# A nanobody against ribosomal silencing factor RsfS

A tryptophan on a β-strand marked this site on RsfS, the ribosomal silencing factor of a Chloroflexota bacterium. Around it lay hydrophobic side chains, a pair of helical tyrosines and a charged rim.

Target: MSLNQEKIRNTDEEFKRANSLTDILADKQVADILLLDLRALQTFADFFIIGTVDNIRQAKTVVDLISKQKKELGASLIKQDGGPESDWILLDVSGVVIHLFNKETREYYDLESLWSSAKTILRIH

Starting nanobody: QVQLQESGGGLEQPGGSLRLSCATSGVLSGFSDIGWYRQAPGKQRELVATFTRDGGTDYADFVEGRFTISRDNAKNTVYLQMNGLRPEDTAVYYCHARLSFFGGAYDPEYWGQGTQVTVSS

Computed backbone of the complex, before any changes:
Amino acid sequence: MSLNQEKIRNTDEEFKRANSLTDILADKQVADILLLDLRALQTFADFFIIGTVDNIRQAKTVVDLISKQKKELGASLIKQDGGPESDWILLDVSGVVIHLFNKETREYYDLESLWSSAKTILRIH
Amino acid sequence: QVQLQESGGGLEQPGGSLRLSCATSGVLSGFSDIGWYRQAPGKQRELVATFTRDGGTDYADFVEGRFTISRDNAKNTVYLQMNGLRPEDTAVYYCHARLSFFGGAYDPEYWGQGTQVTVSS
């Protein structure tokens, strides 16, 4: 196995995880899913996934499902921040950071504009 | 959308006073830090005073007790009382708000448009 093949596989691990997480969100009917690539920005996160939830129960269901699939996602650590009081839940799944908002909170904080220099990989409406 | 609107800047004599206001479009407690930065021509933006996530305040050393930060949560407004103004305080003053996640590893920041403070020599 050459070093180039290991580098390519290591670079692809986070992208595969991001795609799997996007699929989980879509399957749980999270709305307006946006996948952003931050790898060119040399920050601590590789990808952002931004999605809109209708209520806190939907958000909790998504969070619980992701936690149960930690090994399948290839994640070594999952961290959660934000909370129901702010209507904003943030998950760091080993370099893939997921933002779950209600619609009003998403429009207010407008992270999409803050990270406009990140490359959009896909959007699911 | 988060909006931070500064007012209260202007022209003052050395030793004079100004009070800056920053009206926010949302509740102040929604931010981890909120306060004031300044930028003089040709210089980097620097902290003046801010409320921090632990409920305290942080002042730059150059303030030397001359400025006081305060807030009115009912009006969603942060103030900077500036006394003993000096010509070196001449700058654009910006309202700044920050959220802090994962102990500060990832911090969205928001800035106002700025208000000019000019202290004649």
């Amino acid at each position: 196995m050459s070093l180039n093949q290991e580098k390519i596989r290591n670079t692809d691990e986070e992208f595969k995880r991001a795609n799997s997480l996007t699929d989980i969100l879509a399957d749980k009917q999270v709305a307006d899913i946006l996948l952003l690539d931050l790898r060119a920005l040399q920050t601590f996160a590789d990808f952002f996934i931004i999605g809109t939830v209708d209520n806190i129960r939907q958000a909790k269901t998504v969070v619980d499902l992701i936690s149960k699939q930690k090994k399948e996602l290839g994640a070594s650590l999952i961290k959660q921040d934000g909370g129901p009081e702010s209507d904003w839940i943030l998950l760091d799944v080993s370099g893939v950071v997921i933002h779950l908002f209600n619609k009003e909170t998403r429009e207010y904080y407008d992270l999409e504009s803050l990270w406009s220099s990140a490359k959009t990989i896909l959007r699911i409406h | 959308q988060v909006q931070l609107q500064e007012s209260g800047g202007g022209l003052e004599q050395p030793g004079g006073s100004l009070r800056l206001s920053c009206a926010t479009s949302g509740v102040l407690s929604g931010f981890s830090d909120i306060g004031w930065y300044r930028q003089a021509p040709g210089k980097q933006r620097e902290l003046v005073a801010t409320f921090t996530r632990d409920g305290g305040t942080d002042y730059a050393d150059f303030v030397e007790g001359r400025f006081t930060i305060s807030r009115d949560n009912a009006k969603n407004t942060v103030y900077l009382q500036m006394n003993g103004l000096r010509p070196e305080d001449t700058a654009v003053y910006y309202c700044h708000a920050r959220l802090s996640f994962f102990g500060g590893a990832y911090d969205p920041e928001y800035w106002g448009q700025g208000t000019q403070v000019t202290v004649s020599s």

Residues are numbered sequentially along each chain, without antibody-specific numbering. All structures and outcomes here came from comparing computed models, and none was measured.

At the start, the binder's CDR3 lay across the target's Trp88 and Leu90, while its N-terminus and CDR1 met the target's Tyr108. Each step mutated the binder and was compared with the baseline, the best design up to then.

Step 1. Phe101→Met altered a CDR3 residue whose ring rested on the target's Asp81, Trp88 and Leu90. The modelled interface deteriorated sharply, and the baseline stayed. No reliable pose emerged. Methionine is hydrophobic but flexible, so this patch probably needed the flat, rigid face of a ring.

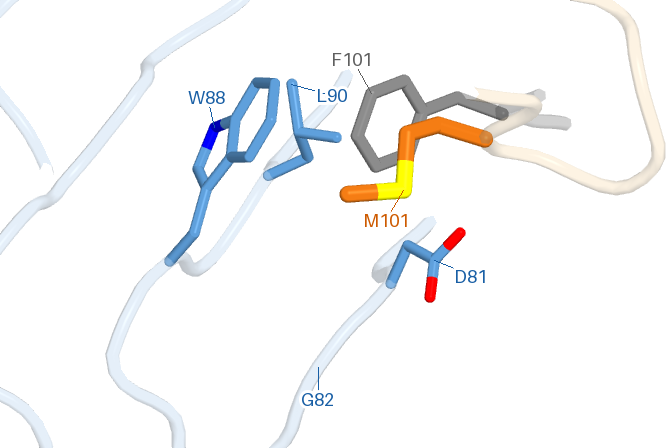
Phe101→Met near target Asp81, Trp88 and Leu90, with the old side chain gray, the new one orange and target residues blue. In every panel, a dashed line is a polar contact in that particular model; the text goes by what most predictions agree on, which may be fewer bonds.

Step 2. Phe31→Leu/Tyr110→Met replaced two aromatics. Phe31, in CDR1, only grazed the target's Tyr108 and Tyr109; Tyr110, in CDR3, lay against target Tyr109 and Leu114 and hydrogen-bonded to the Tyr109 backbone. The pair was predicted to be very harmful and was dropped. The binder could not be placed with confidence. Methionine lacks tyrosine's hydroxyl, but either mutation could have been responsible.

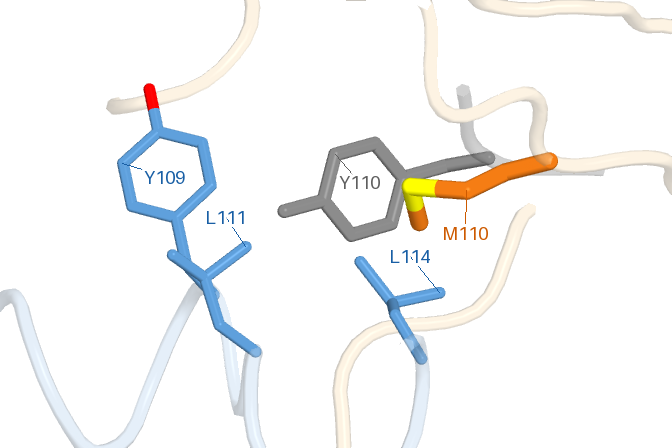
Tyr110→Met beside target Tyr109, Leu111 and Leu114.

Step 3. Ala105→Glu/Pro108→Phe changed CDR3, where Ala105 brushed target Phe44 and Pro108 touched target Leu111. The modelled interface improved, and both mutations entered the baseline. Glu105 formed a salt bridge with target Lys79, while Phe108 reached into a pocket lined by the target's Phe44, Phe48, Trp88, His99, Leu111, Leu114 and Trp115. The binder's Tyr106 gave up part of that pocket for target Asp92, and its Gly30 gained a backbone hydrogen bond to target Tyr109. Charge pairing and hydrophobic burial were both plausible contributors.

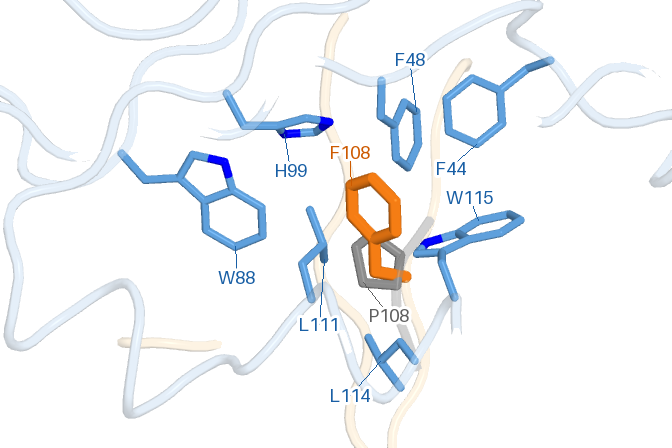
Pro108→Phe among target Phe44, Phe48, Trp88, His99, Leu111, Leu114 and Trp115.

Step 4. Gly30→Asp/Tyr110→Val mutated two binder residues that each hydrogen-bonded to target Tyr109, with Tyr110 also leaning on it and on Leu114. The result was predicted to be harmful, so neither was kept. Asp30 hardly reached Tyr109, Val110 made no lasting contact, and the binder's Phe108 lost target Phe44. Valine was probably too short to stand in for tyrosine, though aspartate may have shared the blame.

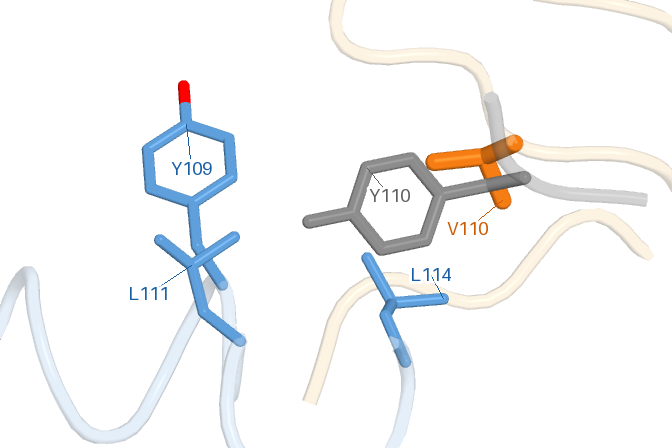
Tyr110→Val near target Tyr109, Leu111 and Leu114.

Step 5. Gly30→Ala/Tyr110→Gly revisited the same two partners of target Tyr109. The modelled interface deteriorated badly, leaving the baseline as it was. No dependable pose was found. Removing the whole tyrosine side chain, and perhaps loosening CDR3, seemed a likelier cause than adding a methyl group in CDR1.

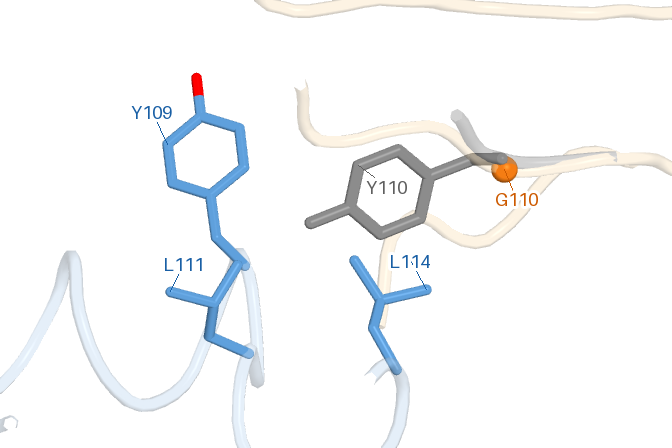
Tyr110→Gly, laid onto the earlier pose, with target Tyr109, Leu111 and Leu114.

Step 6. Phe102→Asp put a charge in place of a ring that lay over the target's Lys79, Gln80, Asp81, Leu90 and Asp92, at a position with a backbone hydrogen bond to Asp81. It was predicted to be harmless but no gain, and Phe102 stayed. Asp102 kept the backbone bond and formed a salt bridge with Lys79, while the binder's Glu105 came close to the like-charged Asp92. The new ion pair may have offset that repulsion and the lost packing.

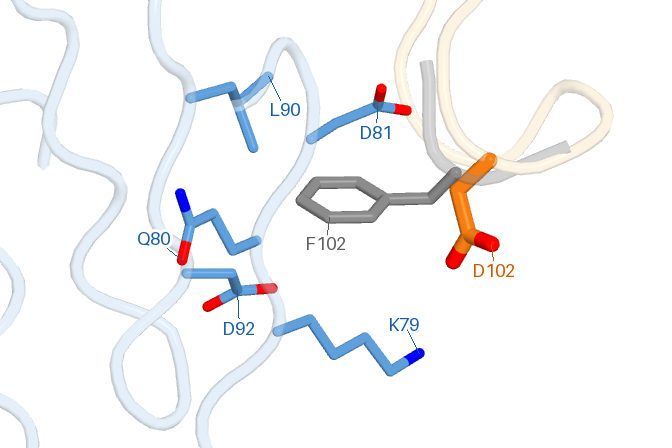
Phe102→Asp beside target Lys79, Gln80, Asp81, Leu90 and Asp92.

Step 7. Gly30→Ser changed only the CDR1 residue whose backbone bonded to target Tyr109. The modelled interface was essentially unchanged, and glycine was retained. Ser30 lost the bond and merely skimmed Tyr109. That bond therefore seemed to matter little, which pointed toward the binder's Tyr110 as the main loss in steps 4 and 5.

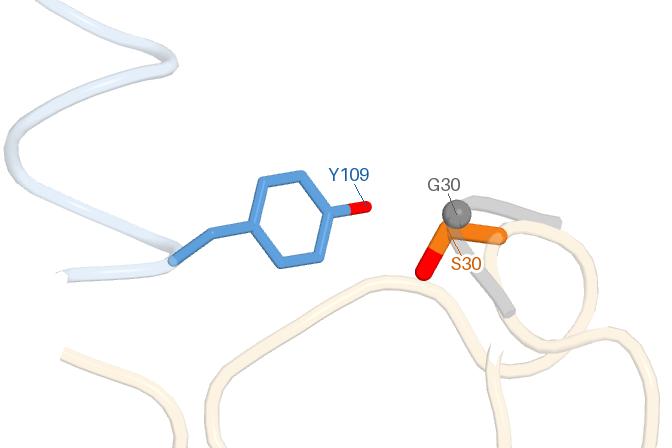
Gly30→Ser next to target Tyr109.

Step 8. Tyr106→Ala trimmed a side chain that touched target Phe44 and Asp92 and hydrogen-bonded to the latter. This was predicted to be helpful and became the baseline. Ala106 kept only the Phe44 contact, and the binder's Gly30 lost its bond to target Tyr109. The contacts alone did not explain the gain; perhaps the tyrosine had been crowded once the binder's Phe108 occupied the pocket.

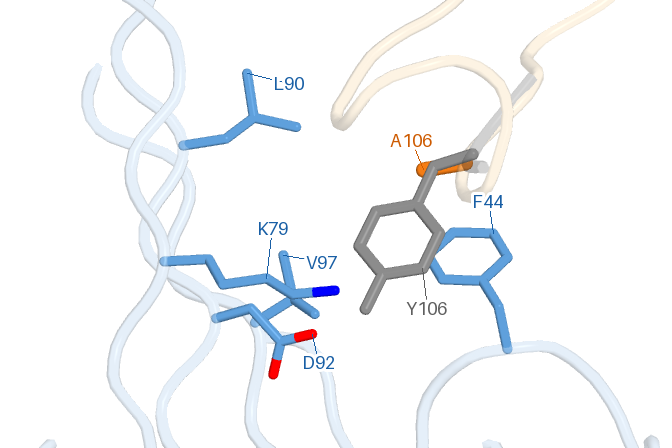
Tyr106→Ala near target Phe44, Lys79, Leu90 and Asp92.

Step 9. Phe101→Lys/Phe108→Arg exchanged the rings on either the Trp88–Leu90 patch or the adjoining pocket of the target for positive charges. A severe deterioration of the modelled interface followed, and the pair was discarded. The prediction settled on no credible pose. Burying charges against such hydrophobic surfaces was probably costly, although the two effects could not be separated.

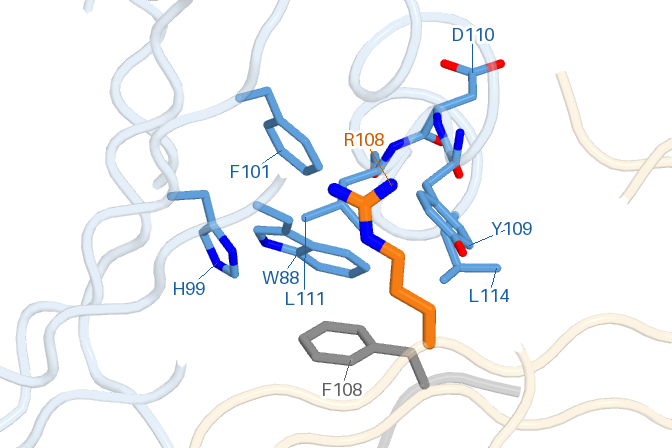
Phe108→Arg, laid onto the earlier pose, with target Trp88, His99, Tyr109, Leu111 and Leu114.

Step 10. Gly30→Arg/Leu99→Asn altered a glycine now barely in reach of target Tyr109 and a leucine lying on target Trp88 and Tyr109. The modelled interface improved, and both were carried forward. Arg30 lay against target Tyr108 and restored the backbone bond to Tyr109, while Asn99 touched only Trp88. The binder's Phe31 settled onto Tyr108 and its Gln1 onto target Asp110, though its Gly26 lost a bond to Tyr108. Arginine's long side chain suits an aromatic face, so closer CDR1 packing may explain the gain, but neither mutation was tested alone.

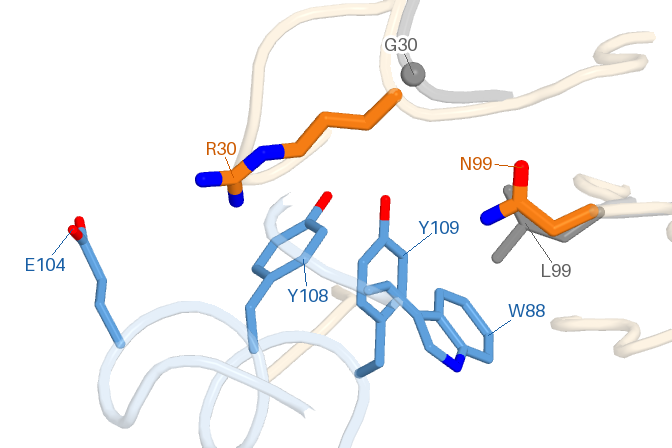
Gly30→Arg/Leu99→Asn with target Trp88, Glu104, Tyr108 and Tyr109.

Step 11. Phe31→Val/Asn99→Tyr shrank a residue on target Tyr108 and enlarged one on target Trp88. Predicted to be strongly harmful, the combination was set aside. Tyr99 reached both Trp88 and Tyr109, but the pose shifted: Val31 held no stable contact, and the binder's Arg30 and Gln1 left target Tyr108 and Asp110, respectively. The bulkier residue may have pushed the binder aside, or the smaller one may have left CDR1 unsupported.

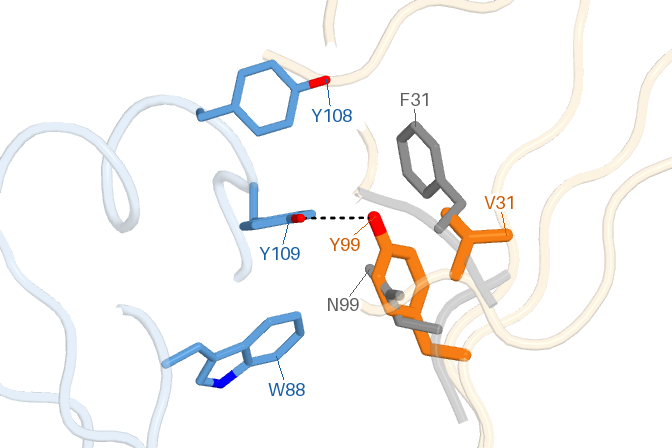
Phe31→Val/Asn99→Tyr with target Trp88, Tyr108 and Tyr109.

Step 12. Phe102→Leu/Tyr110→Leu removed the ring over the target's Lys79–Asp81 stretch and the one against its Tyr109 and Leu114. The modelled interface deteriorated steeply, and the baseline held. The binder's placement became uncertain. Since position 102 had tolerated aspartate, losing Tyr110 was the likelier cause, although leucine could not supply aspartate's compensating salt bridge.

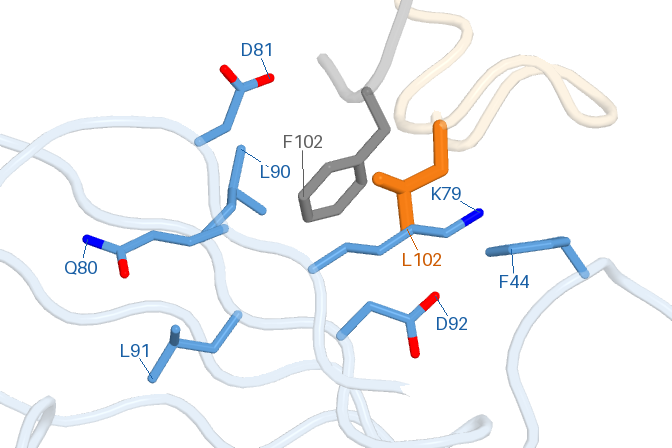
Phe102→Leu near target Lys79, Gln80, Asp81, Leu90 and Asp92.

Step 13. Arg30→Gln/Glu105→Thr neutralized the binder residues that lay on target Tyr108 and paired with target Lys79. This was predicted to be very harmful, and both charges stayed. Gln30 preserved the backbone bond to target Tyr109 but no longer lay on Tyr108; Thr105 lost the salt bridge and only brushed target Phe44. Either side-chain interaction, or both, may have been important.

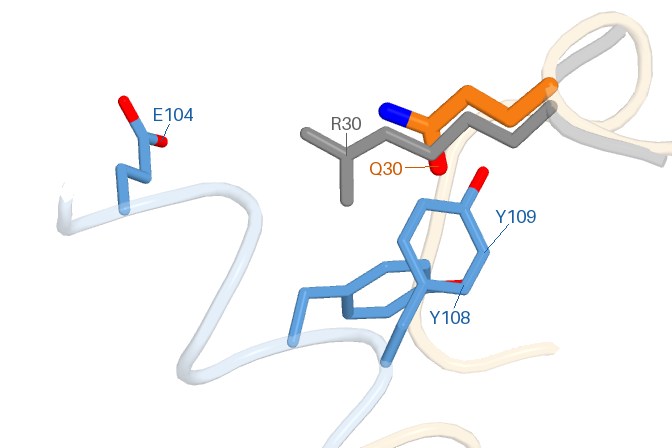
Arg30→Gln near target Glu104, Tyr108 and Tyr109.

Step 14. Phe31→Tyr added a hydroxyl to the CDR1 ring resting on target Tyr108. The modelled interface deteriorated heavily, so phenylalanine remained. There was no trustworthy pose to show why. Together with the leucine and valine variants, the result suggested a snug, nonpolar position suited to phenylalanine in particular.

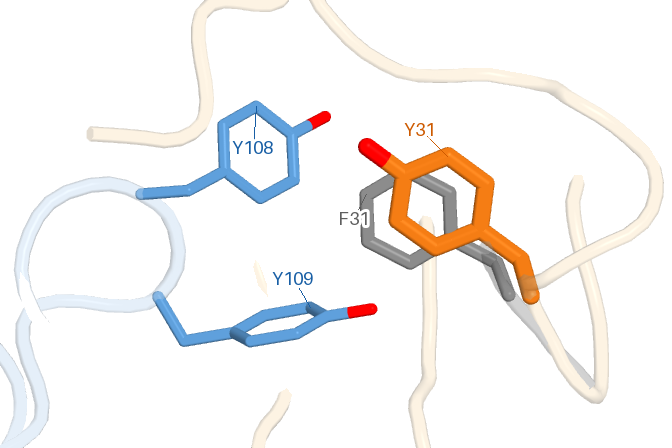
Phe31→Tyr, laid onto the earlier pose, with target Tyr108 and Tyr109.

Step 15. Asn99→Arg/Ala106→Pro changed the CDR3 residues touching target Trp88 and Phe44, respectively. The pair was predicted to be highly harmful and was not adopted. No convincing complex resulted. Arginine may have been too large beside Trp88, or proline may have distorted the loop.

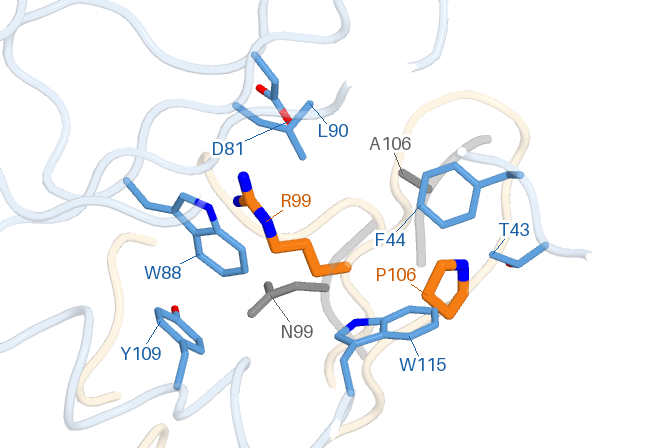
Asn99→Arg/Ala106→Pro near target Phe44, Trp88, Leu90 and Tyr109.

The best design was the baseline from step 10, carrying Gly30→Arg/Leu99→Asn/Ala105→Glu/Tyr106→Ala/Pro108→Phe. Its interface was confidently modelled and predicted to be far better than the starting one.

Final nanobody: QVQLQESGGGLEQPGGSLRLSCATSGVLSRFSDIGWYRQAPGKQRELVATFTRDGGTDYADFVEGRFTISRDNAKNTVYLQMNGLRPEDTAVYYCHARNSFFGGEADFEYWGQGTQVTVSS

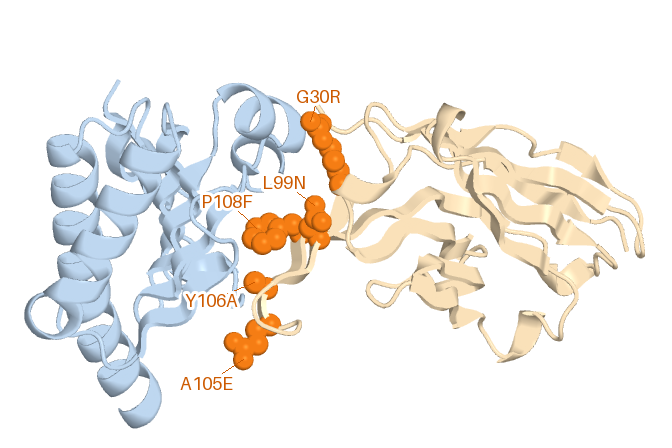
The final complex, with the target pale blue, the binder pale orange and side chains that differ from the start as orange spheres.

For this target, the predictions favored aromatic side chains at the heart of the interface: binder Phe101 on the target's Trp88 and Leu90, Phe108 in the pocket between target Phe48 and Trp115, Tyr110 against target Tyr109 and Leu114, and Phe31 on target Tyr108. Single mutations supported this at binder positions 31 and 101; the evidence at 108 and 110 came from pairs.

At the rim, they favored an acidic residue at binder position 105 facing target Lys79, and arginine at position 30 along target Tyr108, again on paired evidence. Alanine was preferred at binder position 106 once Phe108 was present, asparagine was accommodated at 99, and 102 accepted phenylalanine or aspartate. The predictions argued against replacing the core rings with aliphatic or charged groups or adding a hydroxyl at position 31, and more tentatively against a bulkier residue at 99 or proline at 106.